# Nanobody designs against a Bacteroidota acylphosphatase

The target is an acylphosphatase from Bacteroidota.

Target sequence: MLRHYNITVKGRVQGVAFRFNAQAEASKLDLTGYVKNLADGDVYIEAEGDEEKINKFINWCYVGPRLAQVQEVIAEESETKGFQTFELKR

Starting nanobody, numbered sequentially along the chain: EVQLVESGGGLVQTGDSLRLSCAASGSISNVHVMAWFRQAPGKQRELVARVLPGDRLQYADFAKVRFTISRDTAKQTVYLQMSSLRPEDTAVYYCAVRVNLRQYWGQGTQVTVSS

All structures and outcomes here were computed, and none was measured in a laboratory.

## 1. Leu101 to Gly

Swapping Leu101 in the nanobody's CDR3 for Gly made the modelled interaction much weaker. The leucine had nestled against target Tyr5, Glu51, Ile54 and Asn55, where a strand meets a helix. With glycine, the nanobody could not be placed reliably. Losing the side chain probably emptied this partly hydrophobic patch and may also have loosened the loop.

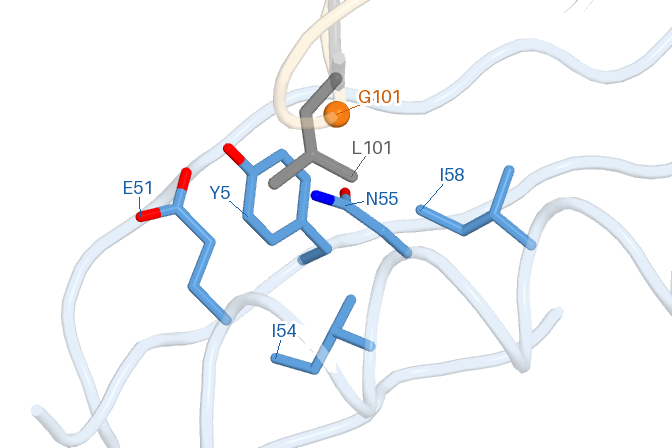
Leu101 to Gly near target Tyr5, Glu51, Ile54, Asn55 and Ile58, with the old side chain gray, the new one orange and target residues blue. In every panel, a dashed line is a polar contact in that particular model; only those that persist from model to model count as bonds in the text.

## 2. Arg98 to Ile

With Ile replacing Arg98 in CDR3, the predicted interaction weakened sharply. Arginine had hydrogen-bonded to target Asn55 and Asn59 while lying against Ile58 and Tyr62. Isoleucine is shorter and has no polar tip, so it probably could not serve both roles. No dependable binding arrangement emerged.

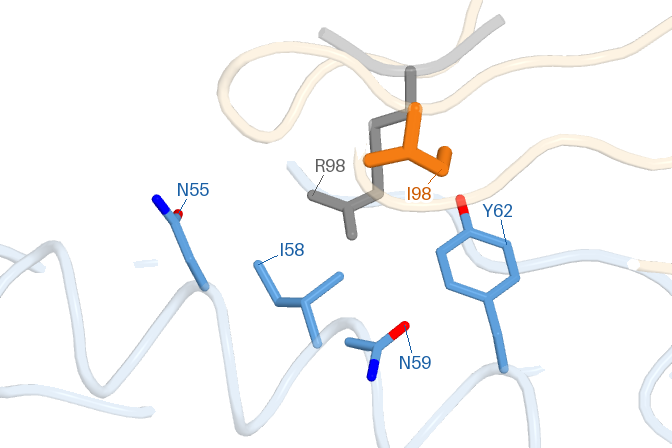
Arg98 to Ile, with target Asn55, Ile58, Asn59 and Tyr62.

## 3. Arg56 to Ile

Changing Arg56 in CDR2 to Ile strengthened the modelled interaction. The arginine had rested against target Val63, whereas isoleucine made no lasting contact. Elsewhere, nanobody Arg98 gained a hydrogen bond to target Tyr62. The benefit may have been indirect, perhaps from removing a long, charged side chain beside a nonpolar one. This design became the parent sequence.

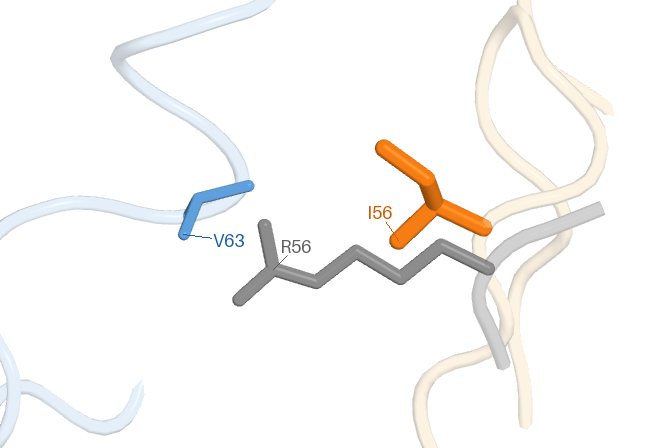
Arg56 to Ile beside target Val63.

## 4. Leu52 to Met

The modelled interaction became far weaker when Leu52 in CDR2 was swapped for Met. Leucine had sat against target Tyr62, and methionine kept that contact while also reaching Asn59. The contacts did not explain the loss, though a compact, branched side chain may suit this spot better than a flexible one. Leu52 stayed.

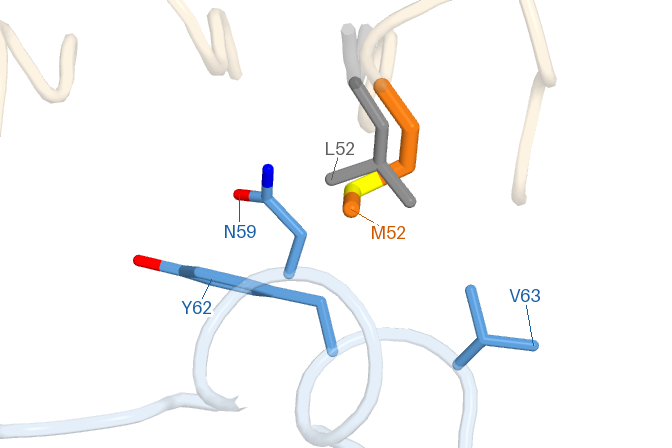
Leu52 to Met, with target Asn59, Tyr62 and Val63.

## 5. Asn30 to Asp

Asp in place of Asn30 in CDR1 gave a stronger predicted interaction. Neither residue touched the target consistently, and nanobody Arg98 lost its hydrogen bonds to target Asn55 and Asn59. The added negative charge may have acted on the loop or at a distance, but the contacts offered no explanation. Asp30 joined Ile56 in the parent sequence.

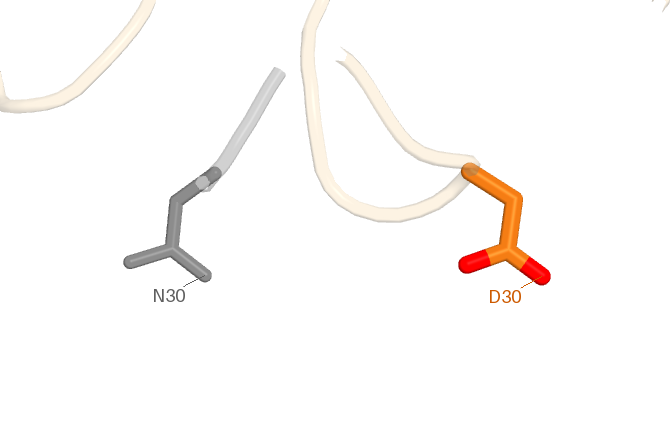
Asn30 to Asp, with the old nanobody laid onto the new pose and no target residue near enough to draw.

## 6. Arg98 to Lys

Replacing Arg98 in CDR3 with Lys left the modelled interaction much weaker. In the parent sequence, arginine lay against target Ile58 and Tyr62 and hydrogen-bonded to Tyr62 and the backbone of Val73. Lysine preserved the charge, yet the complex had no trustworthy arrangement. Arginine's flat, multi-donor guanidinium group therefore seemed to matter for bridging helix and strand.

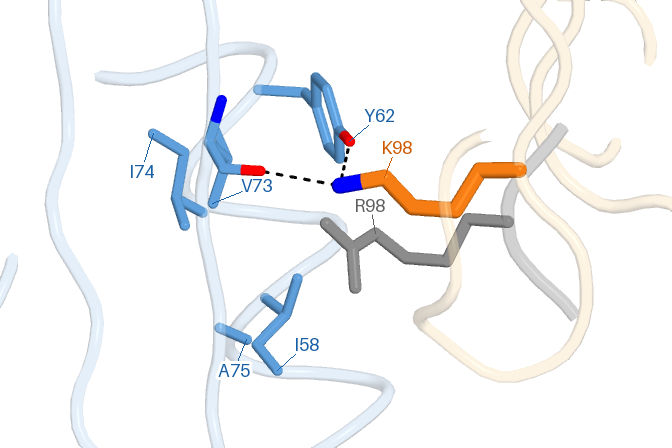
Arg98 to Lys, with target Ile58, Tyr62, Val73, Ile74 and Ala75.

## 7. Asn100 to Ser

The swap of Asn100 to Ser in CDR3 weakened the predicted interaction. Asparagine had no persistent contact, and serine only grazed target Glu51 and Asn55. No lost contact accounted for the result. Asparagine, which was retained, may have helped shape the turn that presents nanobody Leu101.

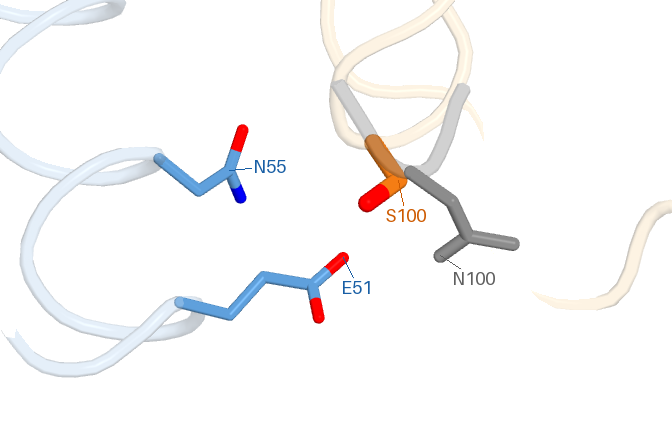
Asn100 to Ser near target Glu51 and Asn55.

## 8. Val33 to Ile, Arg50 to Gly and Gln103 to Arg

This design combined Val33 to Ile in CDR1, Arg50 to Gly in CDR2 and Gln103 to Arg in CDR3, and its modelled interaction was far weaker. All the original residues had met target Tyr62: Val33 and Arg50 leaned on it, and Gln103 hydrogen-bonded to it. Arg50 had also bonded to the backbone of target Val70 and Gln71, which a glycine could not reproduce. The nanobody's placement became uncertain, and no single swap could be blamed.

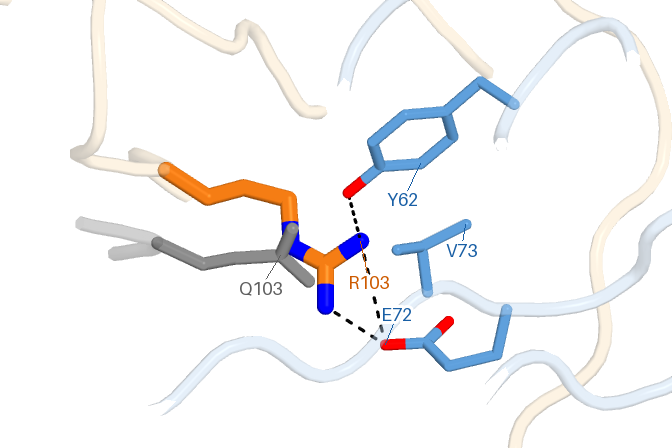
Gln103 to Arg, with target Tyr62, Glu72 and Val73.

## 9. Val31 to Asp, Val33 to Ile and Ile56 to Leu

Together, Val31 to Asp and Val33 to Ile in CDR1 and Ile56 to Leu in CDR2 made the modelled interaction stronger. Position 31 made no regular contact before or after. Ile33 kept valine's contact with target Tyr62 and extended to Asn59, while Leu56 brushed Val63, which isoleucine had not steadily reached. Fuller packing along the helix was a plausible reason, but the swaps were not separated. All three entered the parent sequence.

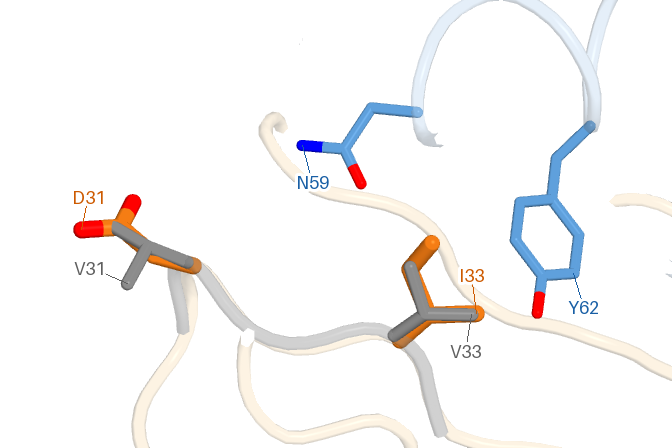
Val33 to Ile and Val31 to Asp, with target Asn59 and Tyr62.

## 10. Leu56 to Val

Shortening Leu56 in CDR2 to Val left the predicted interaction essentially unchanged. The light touch on target Val63 disappeared, suggesting that it had contributed little. The parent sequence kept Leu56.

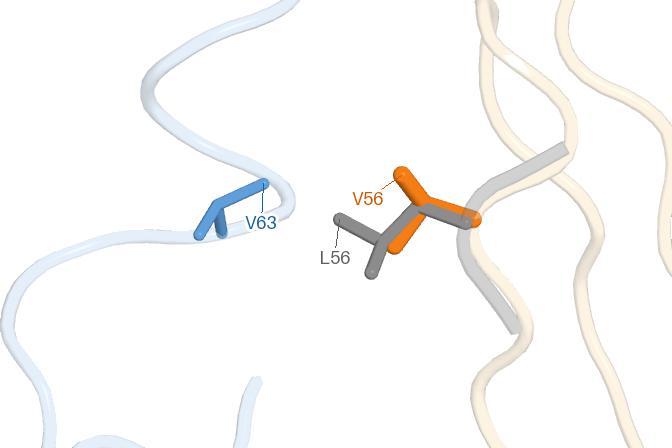
Leu56 to Val beside target Val63.

## 11. Gln103 to Trp

When Gln103 in CDR3 became Trp, the modelled interaction grew much weaker. Tryptophan preserved the hydrogen bond to target Tyr62 and added packing against it. Nanobody Leu52 also reached target Val63, and Arg98 regained its bonds to Asn55 and Asn59.

However, the salt bridge from framework Arg45 to target Glu72 vanished. So did the backbone hydrogen bond between framework Leu47 and target Gln71, and the bond from nanobody Gln58 to the Tyr62 backbone. The bulky ring probably shifted the nanobody toward the helix at the expense of the strand.

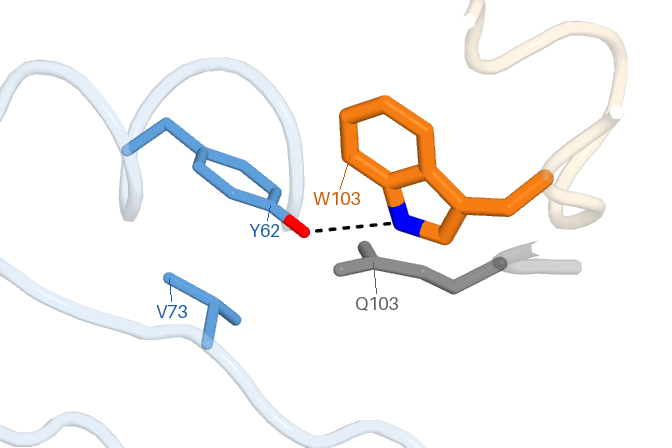
Gln103 to Trp, with target Tyr62 and Val73.

## 12. Arg50 to Asn, Leu52 to Tyr and Arg98 to Ile

A much weaker predicted interaction followed from swapping Arg50 to Asn and Leu52 to Tyr in CDR2, along with Arg98 to Ile in CDR3. All three had pressed against target Tyr62, and the arginines had bonded to the target backbone at Val70, Gln71 and Val73. The design found no convincing position. Ile98 had already been damaging alone in design 2, so little could be inferred about the other swaps.

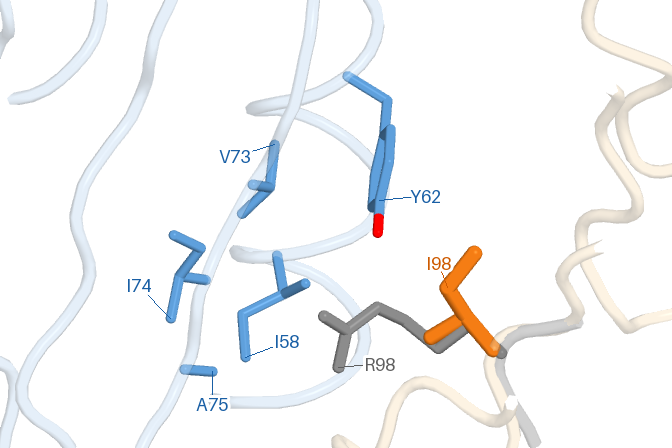
Arg98 to Ile, with the variant laid onto the earlier design's pose, near target Ile58, Tyr62, Val73, Ile74 and Ala75.

## 13. Ile33 to Thr, Arg50 to Phe and Arg98 to Tyr

Combining Ile33 to Thr in CDR1, Arg50 to Phe in CDR2 and Arg98 to Tyr in CDR3 greatly weakened the modelled interaction. The resulting complex was too uncertain to assign contacts. Threonine offered less nonpolar surface than the isoleucine that had met target Asn59 and Tyr62. The aromatic rings were also unlikely to replace the arginines' bonds to the target backbone, although each swap's share remained unknown.

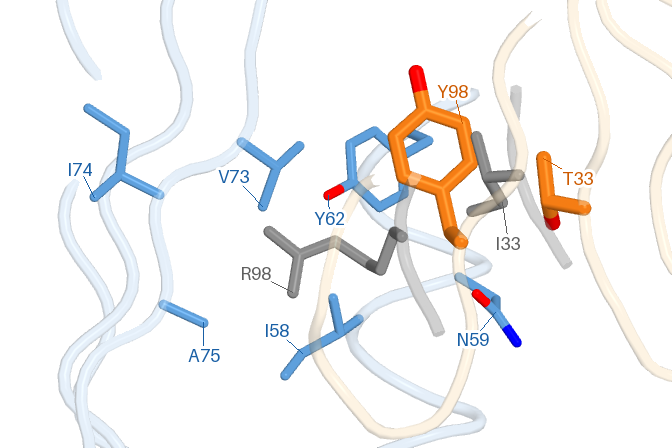
Arg98 to Tyr and Ile33 to Thr, with target Ile58, Asn59, Tyr62, Val73, Ile74 and Ala75.

## 14. Pro53 to Tyr

Tyr in place of Pro53 in CDR2 produced a weaker modelled interaction. Proline had only skimmed target Asn59, and tyrosine made fuller contact with it. That did not explain the decline, but proline's rigidity may have supported the loop. Pro53 was kept.

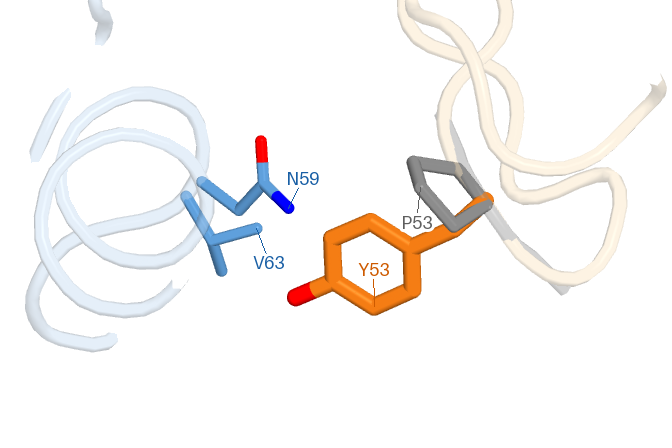
Pro53 to Tyr near target Asn59 and Val63.

## 15. Arg98 to Ser

Swapping Arg98 in CDR3 for Ser weakened the predicted interaction severely. Serine made only slight contact with target Tyr62, without arginine's hydrogen bonds or its contact with Ile58. Nanobody Leu101 traded target Glu51 and Ile54 for Ile58, and nanobody Gln103 lost its bond to Tyr62. A new contact between framework Phe37 and target Glu72 did not compensate. Arginine thus appeared to hold neighboring CDR3 residues in position as well.

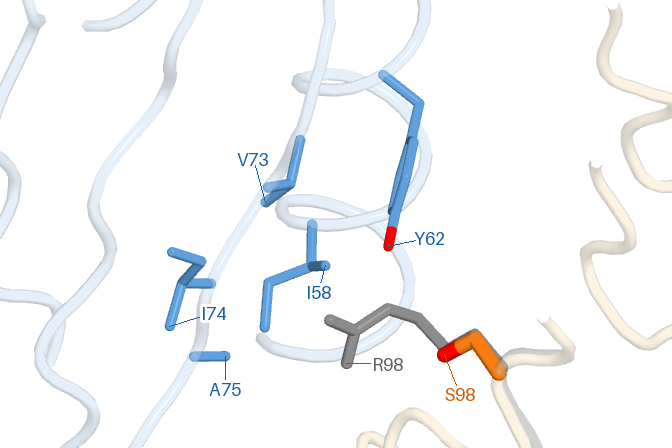
Arg98 to Ser, with target Ile58, Tyr62, Val73, Ile74 and Ala75.

## 16. Gln58 to Ser

With Gln58 in CDR2 changed to Ser, the modelled interaction was far weaker. Glutamine had hydrogen-bonded to the backbone of target Tyr62, which serine was probably too short to reach. Nanobody Leu52 also lost contact with Tyr62, and Arg98 lost its bonds to Tyr62 and the Val73 backbone. Gln58 seemed to steady the wider interface.

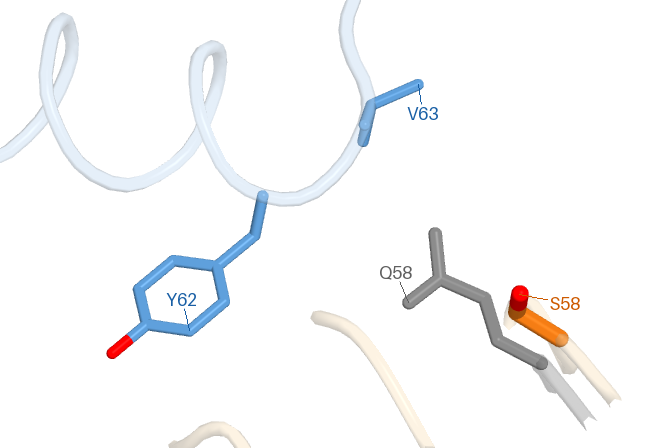
Gln58 to Ser near target Tyr62 and Val63.

## The best design and what the predictions favor

Design 9 was the best overall, with a confidently modelled interface and a much stronger predicted interaction than the starting nanobody. It carried Asn30 to Asp, Val31 to Asp, Val33 to Ile and Arg56 to Leu.

Final sequence: EVQLVESGGGLVQTGDSLRLSCAASGSISDDHIMAWFRQAPGKQRELVARVLPGDLLQYADFAKVRFTISRDTAKQTVYLQMSSLRPEDTAVYYCAVRVNLRQYWGQGTQVTVSS

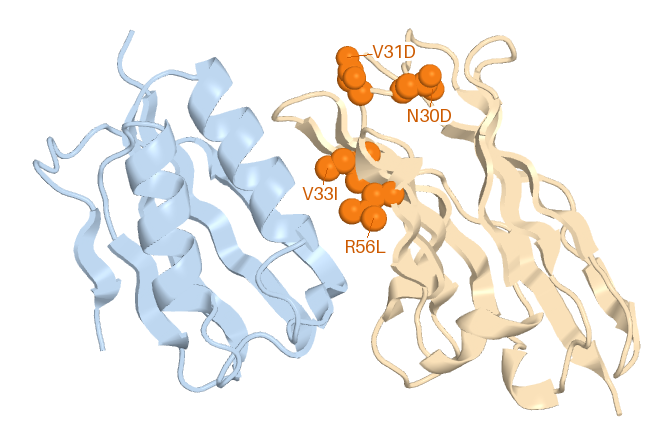
The whole final complex, with the target pale blue, the nanobody pale orange and side chains that differ from the start as orange spheres.

The predictions favored a nanobody that surrounded target Tyr62 while holding the neighboring strand. Single swaps supported arginine at nanobody position 98, leucine at 52 and 101, and glutamine at 58 and 103. These supplied a bridge from helix to strand, compact hydrophobic packing and hydrogen bonds of suitable reach. Nanobody Arg45, Leu47 and Arg50 secured the target strand from Val70 to Glu72, and Ile33 met the helix, although none was changed alone.

At the margins, the predictions favored Asp30, Pro53, Asn100 and an aliphatic residue at 56, while Asp31 was supported only in combination. They argued against replacing Arg98, even with lysine, against stripping back Leu101 or Gln58, and against adding bulk near target Tyr62 at the cost of the strand contacts.